Client: The target is the Retrovirus-related Pol polyprotein from transposon TNT 1-94-like beta-barrel domain-containing protein from Setaria italica, and the binder is an antibody Fv.
Target sequence: DPNRGRFRCPIYFDSGATVHVVGDVWMLQGYQVLAEPWPIAVADGHPLVVVGIGSISQEGFMIPNVFHVQGLKMNLISVSQLDRGHGLFSGFHDGMCKVLKRGGDVVGGGFLLANGLYELSFLEVPETETGEEAGSTIQPM
Starting design, heavy chain then light chain: VH: EVKLEESGGGLVQPGGSLKLSCAASGFTINNYHMSWVRQTPDKRLELVAATFPDGIGKYYPDSVKGRFTISRDRAKNTLYLQMSSLKSEDTAMYYCTRALNYSNFAFGYWGQGTLVTVSA VL: DIVMTQSQKFMSTSVGDRVTVTCKASQNVYNNLAWYQQKPGQSPKGLIYSATNRFSGVPDRFIGSGSGTDFTLTISNVQSGDLAEYFCQQNRITSLTFGAGTKLELK

Predicted starting complex, target first:
Amino acid sequence: DPNRGRFRCPIYFDSGATVHVVGDVWMLQGYQVLAEPWPIAVADGHPLVVVGIGSISQEGFMIPNVFHVQGLKMNLISVSQLDRGHGLFSGFHDGMCKVLKRGGDVVGGGFLLANGLYELSFLEVPETETGEEAGSTIQPM
Amino acid sequence: EVKLEESGGGLVQPGGSLKLSCAASGFTINNYHMSWVRQTPDKRLELVAATFPDGIGKYYPDSVKGRFTISRDRAKNTLYLQMSSLKSEDTAMYYCTRALNYSNFAFGYWGQGTLVTVSA
Amino acid sequence: DIVMTQSQKFMSTSVGDRVTVTCKASQNVYNNLAWYQQKPGQSPKGLIYSATNRFSGVPDRFIGSGSGTDFTLTISNVQSGDLAEYFCQQNRITSLTFGAGTKLELK
């Protein structure tokens, strides 16, 4: 709701992010503080700092393993983290994105905005569905 | 059914090296906080290495920093601890652990342990 | 870093009794406190997470209490199989520090 408090913070689906990141701790449940914060590279050479970890859990969103980055202005969900960690497929077509389980079920999706970014409308990462079992994993390359 | 199996322990001289392995099954190791915990002869427990989901961040206490390296092999679903410059105080049972779930990093699962003895 | 203190190294009790193991954190850990049990010759195993929640398969006689800095593990109706060492651990900060342990002895 653009007229109401504006704190539905957009969550963008991003192929350039290596891990899921948010700028605000209130986005996260189960928050843990990092004993040793670590830098994350930025394009201008100034590192941002990862200071914690938690999960996004709100209506339409269940996303584990999200890092809190001090000073970050955007919330980004990493295509590659979903792939390598959960075996989820991502597709982009006609201004839409989808996130799918190995069996084809849609677990997330969103739309391309005028600013050129895909905003997620929903994403519910399966807690037990990875498509990977010990000794049977097929690596997509 | 989550299972963790450690291996690679043994007797080593001071200054030596060992690489411990923890074969994991029933889950994808990249998605969980994974750790190595040691228990010294006096029965004290100490975290000696942790790696965050997807292997980006790591933690080492000062007692082992610069000497121990935690890593994962996604293809083998295996966690490693490379130990170098070993000292007698590194003698311990080494356990592989996994977080209880995505939201709670209590150690929900423990392996059987592998014994490392550092002795001249 | 967060220091976890278990002030009693040993506790003696009898079958059927109630025993309370204490754990203090050097700073606020909220409910981010776990308890582990280690029987002789075995690996540790989880008893309590989030200060009060039992791990799967843990009998009702194991009761976790507390928040902030002061925590207790209460074992009611002590059984001979409860002869073990008990460790607390904070998981608020990713250094994940343990208490030194409390050994429960039957006698």
How does the starting design sit?

Consultant: Residues are numbered sequentially along each chain. Every structure here is modelled, and each effect on binding is a computational call that rests on how a structure prediction model scored the interface; nothing is measured.

In the model, the heavy chain covers most of the site. Its F52 and I56 pack on the target's W38, P53 sits against the target's I53 and N65, and D54 hydrogen-bonds the target's Q81. N31 reaches the target's N65 and G85, K65 pairs with the target's E36, and Y102 lies against the target's P64, H86 and E127. The light chain works through R92 and T94, whose backbones pair with the target's V33.

Client: Start with the light-chain mutations N91→Y + R92→Q. What do they do to this design?

Consultant: The mutant is disfavored by the calculation, so the starting design remains the running best. Y91 keeps the backbone hydrogen bond to the target's Q32 that N91 makes. Q92 keeps its backbone pairing with the target's V33 but loses the side-chain hydrogen bond to the backbone of the target's Y31. Glutamine is shorter than arginine and uncharged, which may be why that reach is lost, though the pair is not separated here.

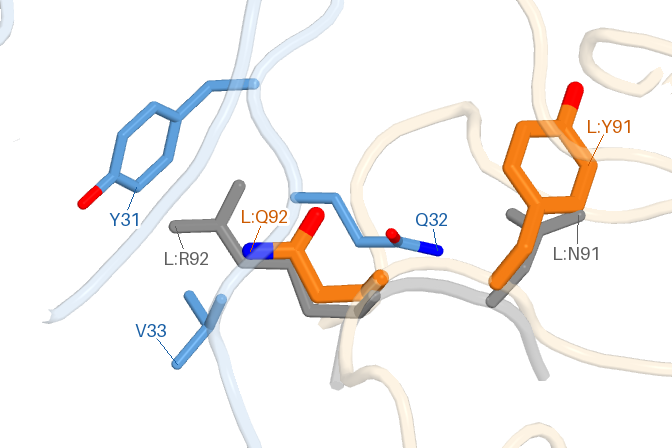
Light-chain R92→Q and N91→Y beside target residues Y31, Q32 and V33, with old side chains gray, new ones orange and the target blue. The close-ups each come from a single predicted structure, whose polar contacts are dashed; the discussion ignores those that don't recur across predictions.

Client: And heavy-chain N31→S + G57→V, again on the starting design?

Consultant: Predicted affinity is essentially unchanged, and neither mutation is carried forward. S31 still hydrogen-bonds the backbone of the target's G85 but loses N31's backbone bond to the target's N65. V57 packs on the target's W38 and F67, where G57 only grazes W38. One plausible reading is that the new nonpolar contact offsets the lost polar one.

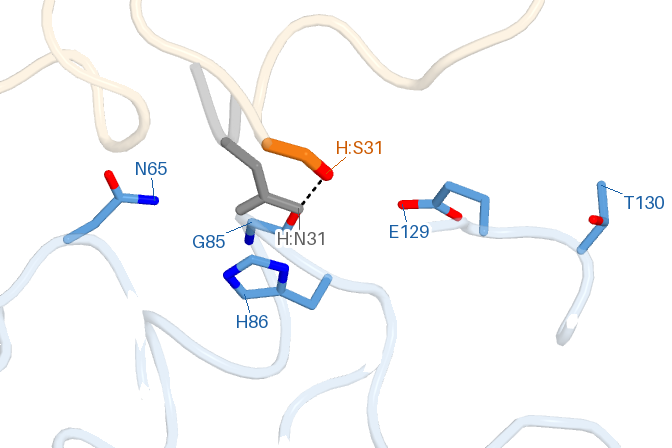
Heavy-chain N31→S beside target residues N65, G85, H86, E129 and T130.

Client: What about N31→S + H33→Q + L100→Q, all heavy-chain?

Consultant: This mutant outperforms the starting design in silico, so all three mutations enter the running best. S31 keeps both of N31's hydrogen bonds, to the target's N65 and G85, and gives up only the packing on G85. Q33 just brushes the target's Q32, and position 100 has no steady contact before or after. Nearby, I56 gains the target's V50 and F67 while F52 lets go of L34 and W38. These contacts don't explain the gain, and no single mutation can claim it.

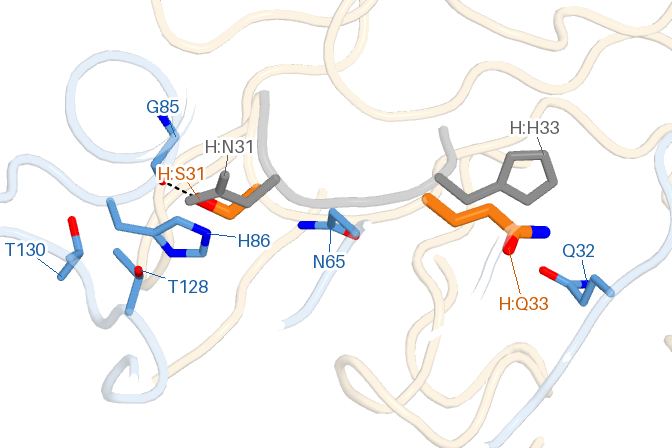
Heavy-chain N31→S and H33→Q beside target residues Q32, N65, G85, H86, T128 and T130.

Client: On that running best, what does heavy-chain Y102→W do?

Consultant: It underperforms by a wide margin, and Y102 stays. Y102 packs on the target's P64, H86 and E127, and its side chain hydrogen-bonds H86 and T128. In the mutant's model the antibody docks differently, leaving W102 against the target's F89, S90, G91 and L100. With the whole pose changed, this says little about how tryptophan would fare in the original spot.

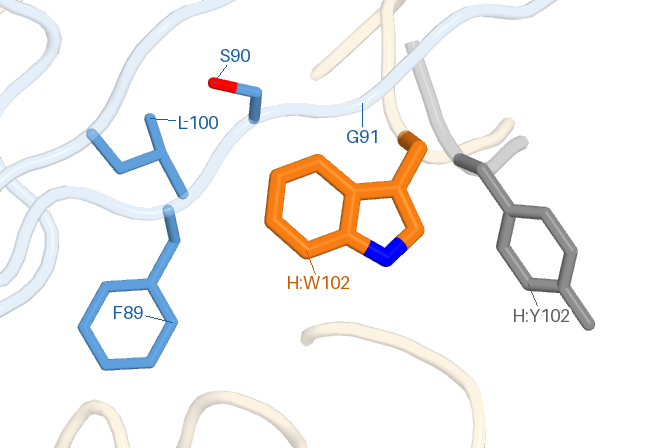
Heavy-chain Y102→W beside target residues F89, S90, G91 and L100, with the old binder laid onto the new pose.

Client: Next, heavy-chain P53→S + light-chain N91→Y?

Consultant: The calculation favors the pair, and both join the running best. S53 packs on the target's F67 where P53 packs on N65, and Y91 again keeps the backbone bond to the target's Q32. Around them, heavy-chain N30 gains a hydrogen bond to the backbone of the target's R84, and S31 gains one to H86. Serine is smaller than proline and polar, which may ease the fit of this loop, but the two mutations are not tested apart.

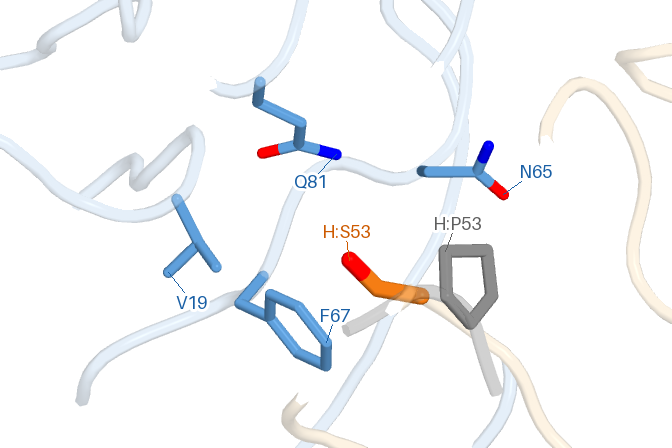
Heavy-chain P53→S beside target residues V19, N65, F67 and Q81.

Client: Now three heavy-chain mutations together: N30→Y + S53→D + Y102→S?

Consultant: Predicted affinity is far lower, so none is kept. Y30 loses the bond to the backbone of the target's R84 and merely grazes G85. D53 trades the target's F67 for packing and a hydrogen bond at N65. S102 keeps its backbone bond to the target's S55 and packing on P64, but drops M62, H86, V125, P126 and E127. The small serine probably cannot fill the space of a tyrosine, though the blame cannot be divided among the three.

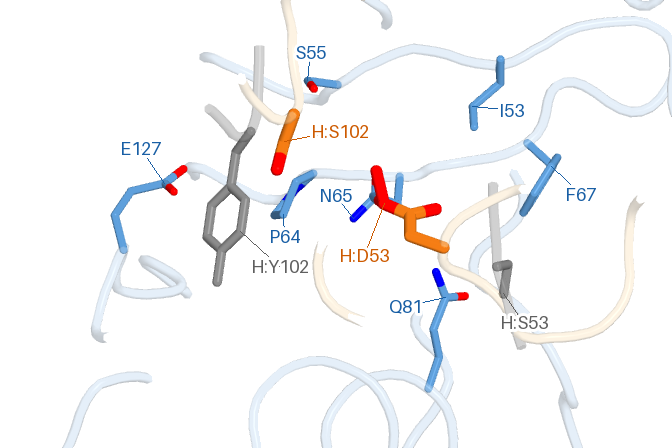
Heavy-chain Y102→S and S53→D beside target residues I53, S55, P64, N65, F67, Q81 and E127.

Client: Y102→W again, this time on the newer running best?

Consultant: It comes out level, and the running best keeps Y102. The pose holds this time. W102 packs on the target's M62, P64, H86, V125 and E127, much as Y102 does, but without the hydrogen bonds to S55, H86, P126 and E127. A large aromatic ring probably makes up for much of that lost polar contact.

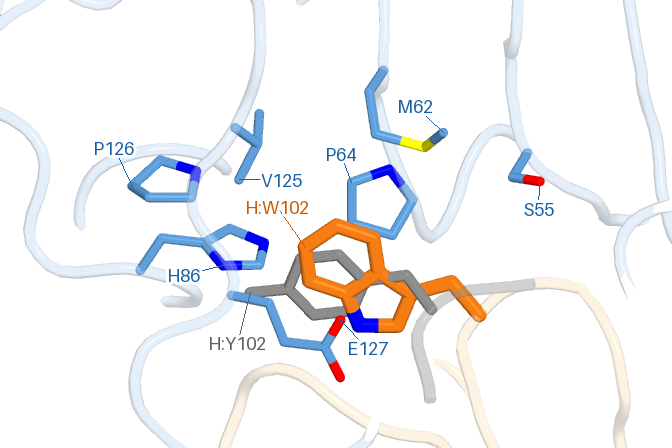
Heavy-chain Y102→W beside target residues S55, M62, P64, H86, V125, P126 and E127.

Client: And light-chain F55→D?

Consultant: Disfavored, so F55 stays. Neither side chain has a steady contact with the target. The only recorded shift is at the target's S55, which swaps a bond from the heavy-chain Y102 backbone for one from the heavy-chain S103 side chain. The contacts leave the drop unexplained.

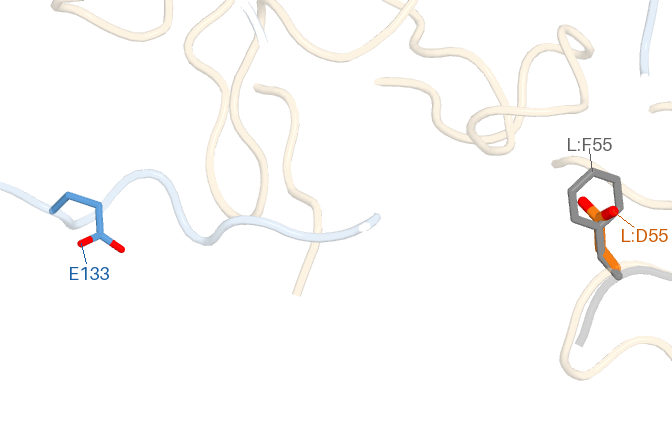
Light-chain F55→D beside target residue E133.

Client: What if heavy-chain Y102 becomes lysine, Y102→K?

Consultant: The mutant falls far behind the running best in silico and is dropped. K102 still touches the target's P64 and E127 and bonds to the backbones of S55 and P126, but it loses the packing on M62, H86 and V125 and the hydrogen bond to H86. Lysine has no aromatic ring, which likely matters on this broad, partly nonpolar surface.

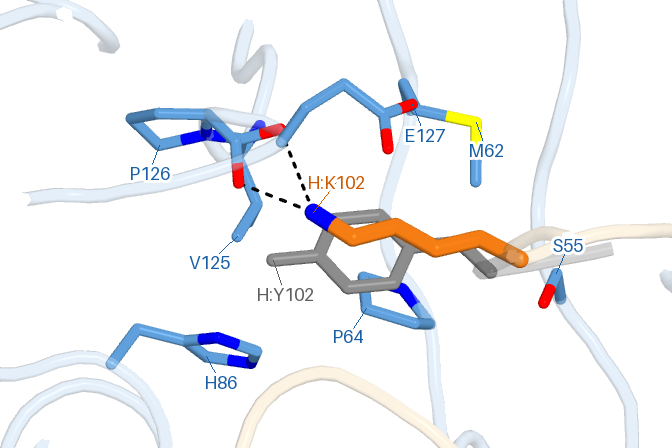
Heavy-chain Y102→K beside target residues S55, M62, P64, H86, V125, P126 and E127.

Client: Heavy-chain Y32→P + D54→S?

Consultant: Predicted affinity is lower, and the running best is unchanged. P32 loses Y32's hydrogen bond to the backbone of the target's T128. S54 loses D54's salt bridge with the target's R84 and bonds instead to the backbone of G85. Losing a charge pair is a reasonable suspect, but the two mutations arrive together.

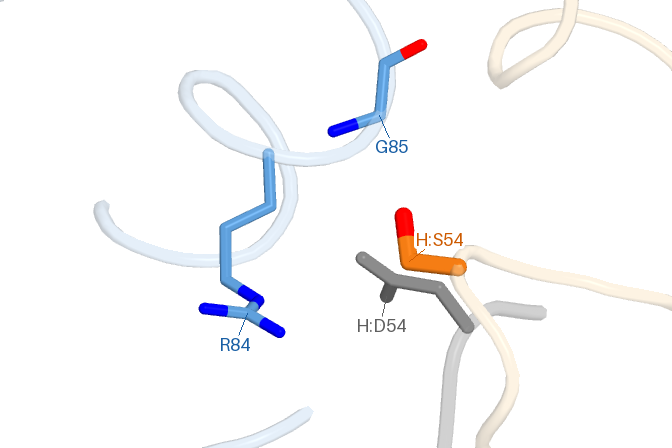
Heavy-chain D54→S beside target residues R84 and G85.

Client: G57→V on its own, in the heavy chain?

Consultant: It outperforms the running best and is carried forward. G57 only skims the target's W38 and F67, whereas V57 packs on both. S53 also picks up a hydrogen bond to the target's Q81. Valine's nonpolar side chain suits these two aromatic neighbors, a likely source of the gain.

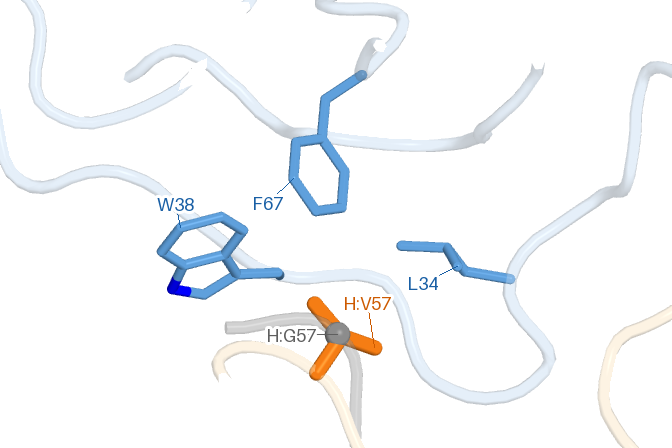
Heavy-chain G57→V beside target residues L34, W38 and F67.

Client: With V57 in place, how about heavy-chain S53→E + Y102→W?

Consultant: This one underperforms, and both positions revert. E53 keeps the hydrogen bond to the target's Q81 and adds a salt bridge with R84, while D54 stops packing on R84. W102 retains all of Y102's packing and the backbone bond to the target's S55, but not the bonds to H86 and P126. On contacts alone the drop is hard to explain.

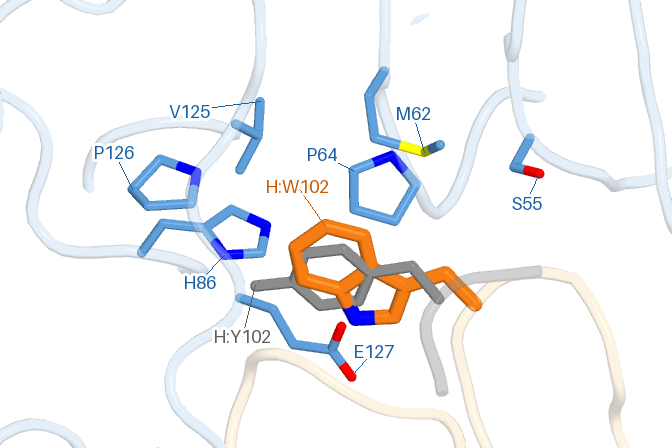
Heavy-chain Y102→W beside target residues S55, M62, P64, H86, V125, P126 and E127.

Client: The same two plus light-chain R92→Q?

Consultant: Strongly disfavored, with nothing carried forward. E53 now packs on the target's N65 and H86, and W102 loses its backbone bond to S55. Q92 again gives up the bond to the backbone of the target's Y31 while keeping the pairing with V33. The larger penalty than for the pair alone hints that losing arginine's longer, charged side chain costs something, though other contacts shift too.

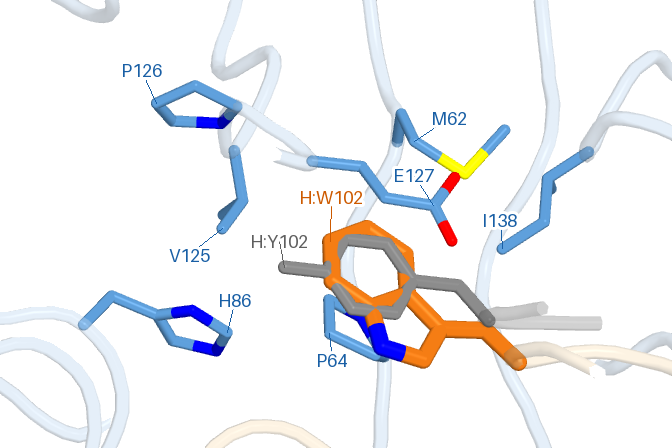
Heavy-chain Y102→W beside target residues M62, P64, H86, V125, P126, E127 and I138.

Client: And S53→E alone?

Consultant: Also disfavored, and here the mutation is isolated, so S53 stays. E53 keeps the target's N65 and Q81 but loses the packing on F67. A longer, charged side chain seems to suit this spot less well than a small polar one.

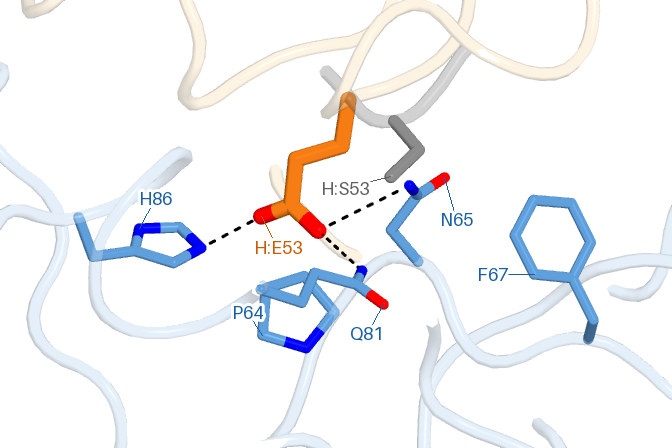
Heavy-chain S53→E beside target residues P64, N65, F67, Q81 and H86.

Client: Heavy-chain S53→E + Y102→W with light-chain L96→R?

Consultant: Predicted affinity drops sharply, and the running best stands. E53 loses the target's F67, and W102 loses H86 and the backbone bond to S55. R96 only skims the target's Q32, as L96 does, so its added charge gains no visible partner. The contacts don't show how much of the drop belongs to it.

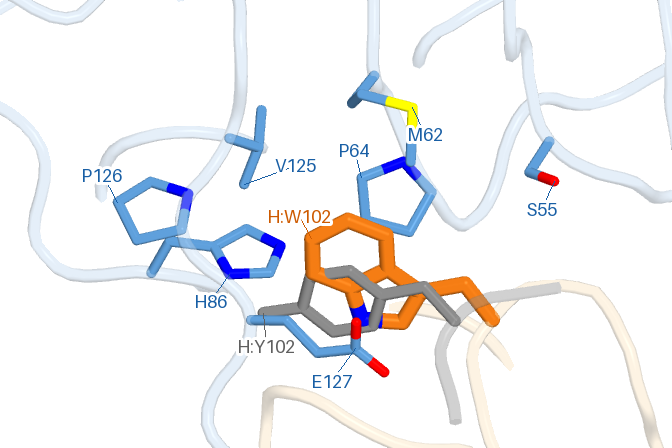
Heavy-chain Y102→W beside target residues S55, M62, P64, H86, V125, P126 and E127.

Client: So which design comes out on top?

Consultant: It is the mutant made by adding G57→V, which carries heavy-chain N31→S, H33→Q, P53→S, G57→V and L100→Q with light-chain N91→Y. It is predicted to be far better than the starting design.
Final design, heavy chain then light chain: VH: EVKLEESGGGLVQPGGSLKLSCAASGFTINSYQMSWVRQTPDKRLELVAATFSDGIVKYYPDSVKGRFTISRDRAKNTLYLQMSSLKSEDTAMYYCTRAQNYSNFAFGYWGQGTLVTVSA VL: DIVMTQSQKFMSTSVGDRVTVTCKASQNVYNNLAWYQQKPGQSPKGLIYSATNRFSGVPDRFIGSGSGTDFTLTISNVQSGDLAEYFCQQYRITSLTFGAGTKLELK

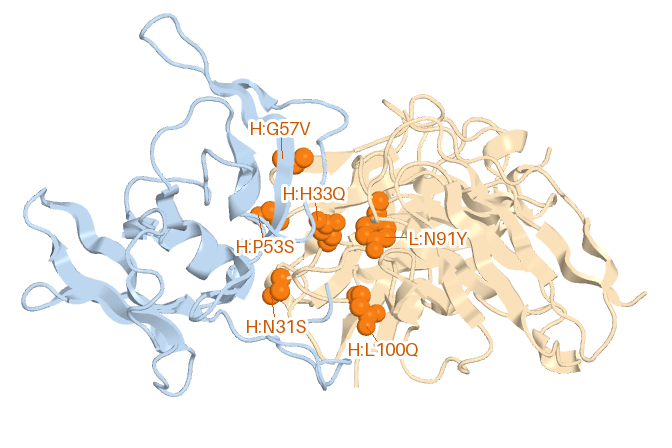
The whole final complex, target pale blue and binder pale orange, with the side chains that differ from the start as orange spheres.

Client: What does this target want from a binder?

Consultant: The predictions favor a large aromatic at heavy-chain 102, over the target's M62, P64, H86 and V125. Tyrosine is the safest choice, tryptophan at best draws level, and lysine is heavily penalized. Serine there also fails, but only alongside other mutations.

At heavy-chain 53 they favor small, polar serine near the target's N65, F67 and Q81. Glutamate is disfavored even alone, and aspartate appears only in a failing trio. At 57, valine against the target's W38 and F67 is the clearest single gain, though it merely breaks even when paired with N31→S on the starting design.

Keeping D54 opposite the target's R84 and light-chain R92 near Y31 looks prudent, but neither is tested alone. Serine at heavy-chain 31 and tyrosine at light-chain 91 are compatible with gains, not proven causes. Light-chain F55 is best left alone: aspartate there is disfavored even without a steady contact to explain it.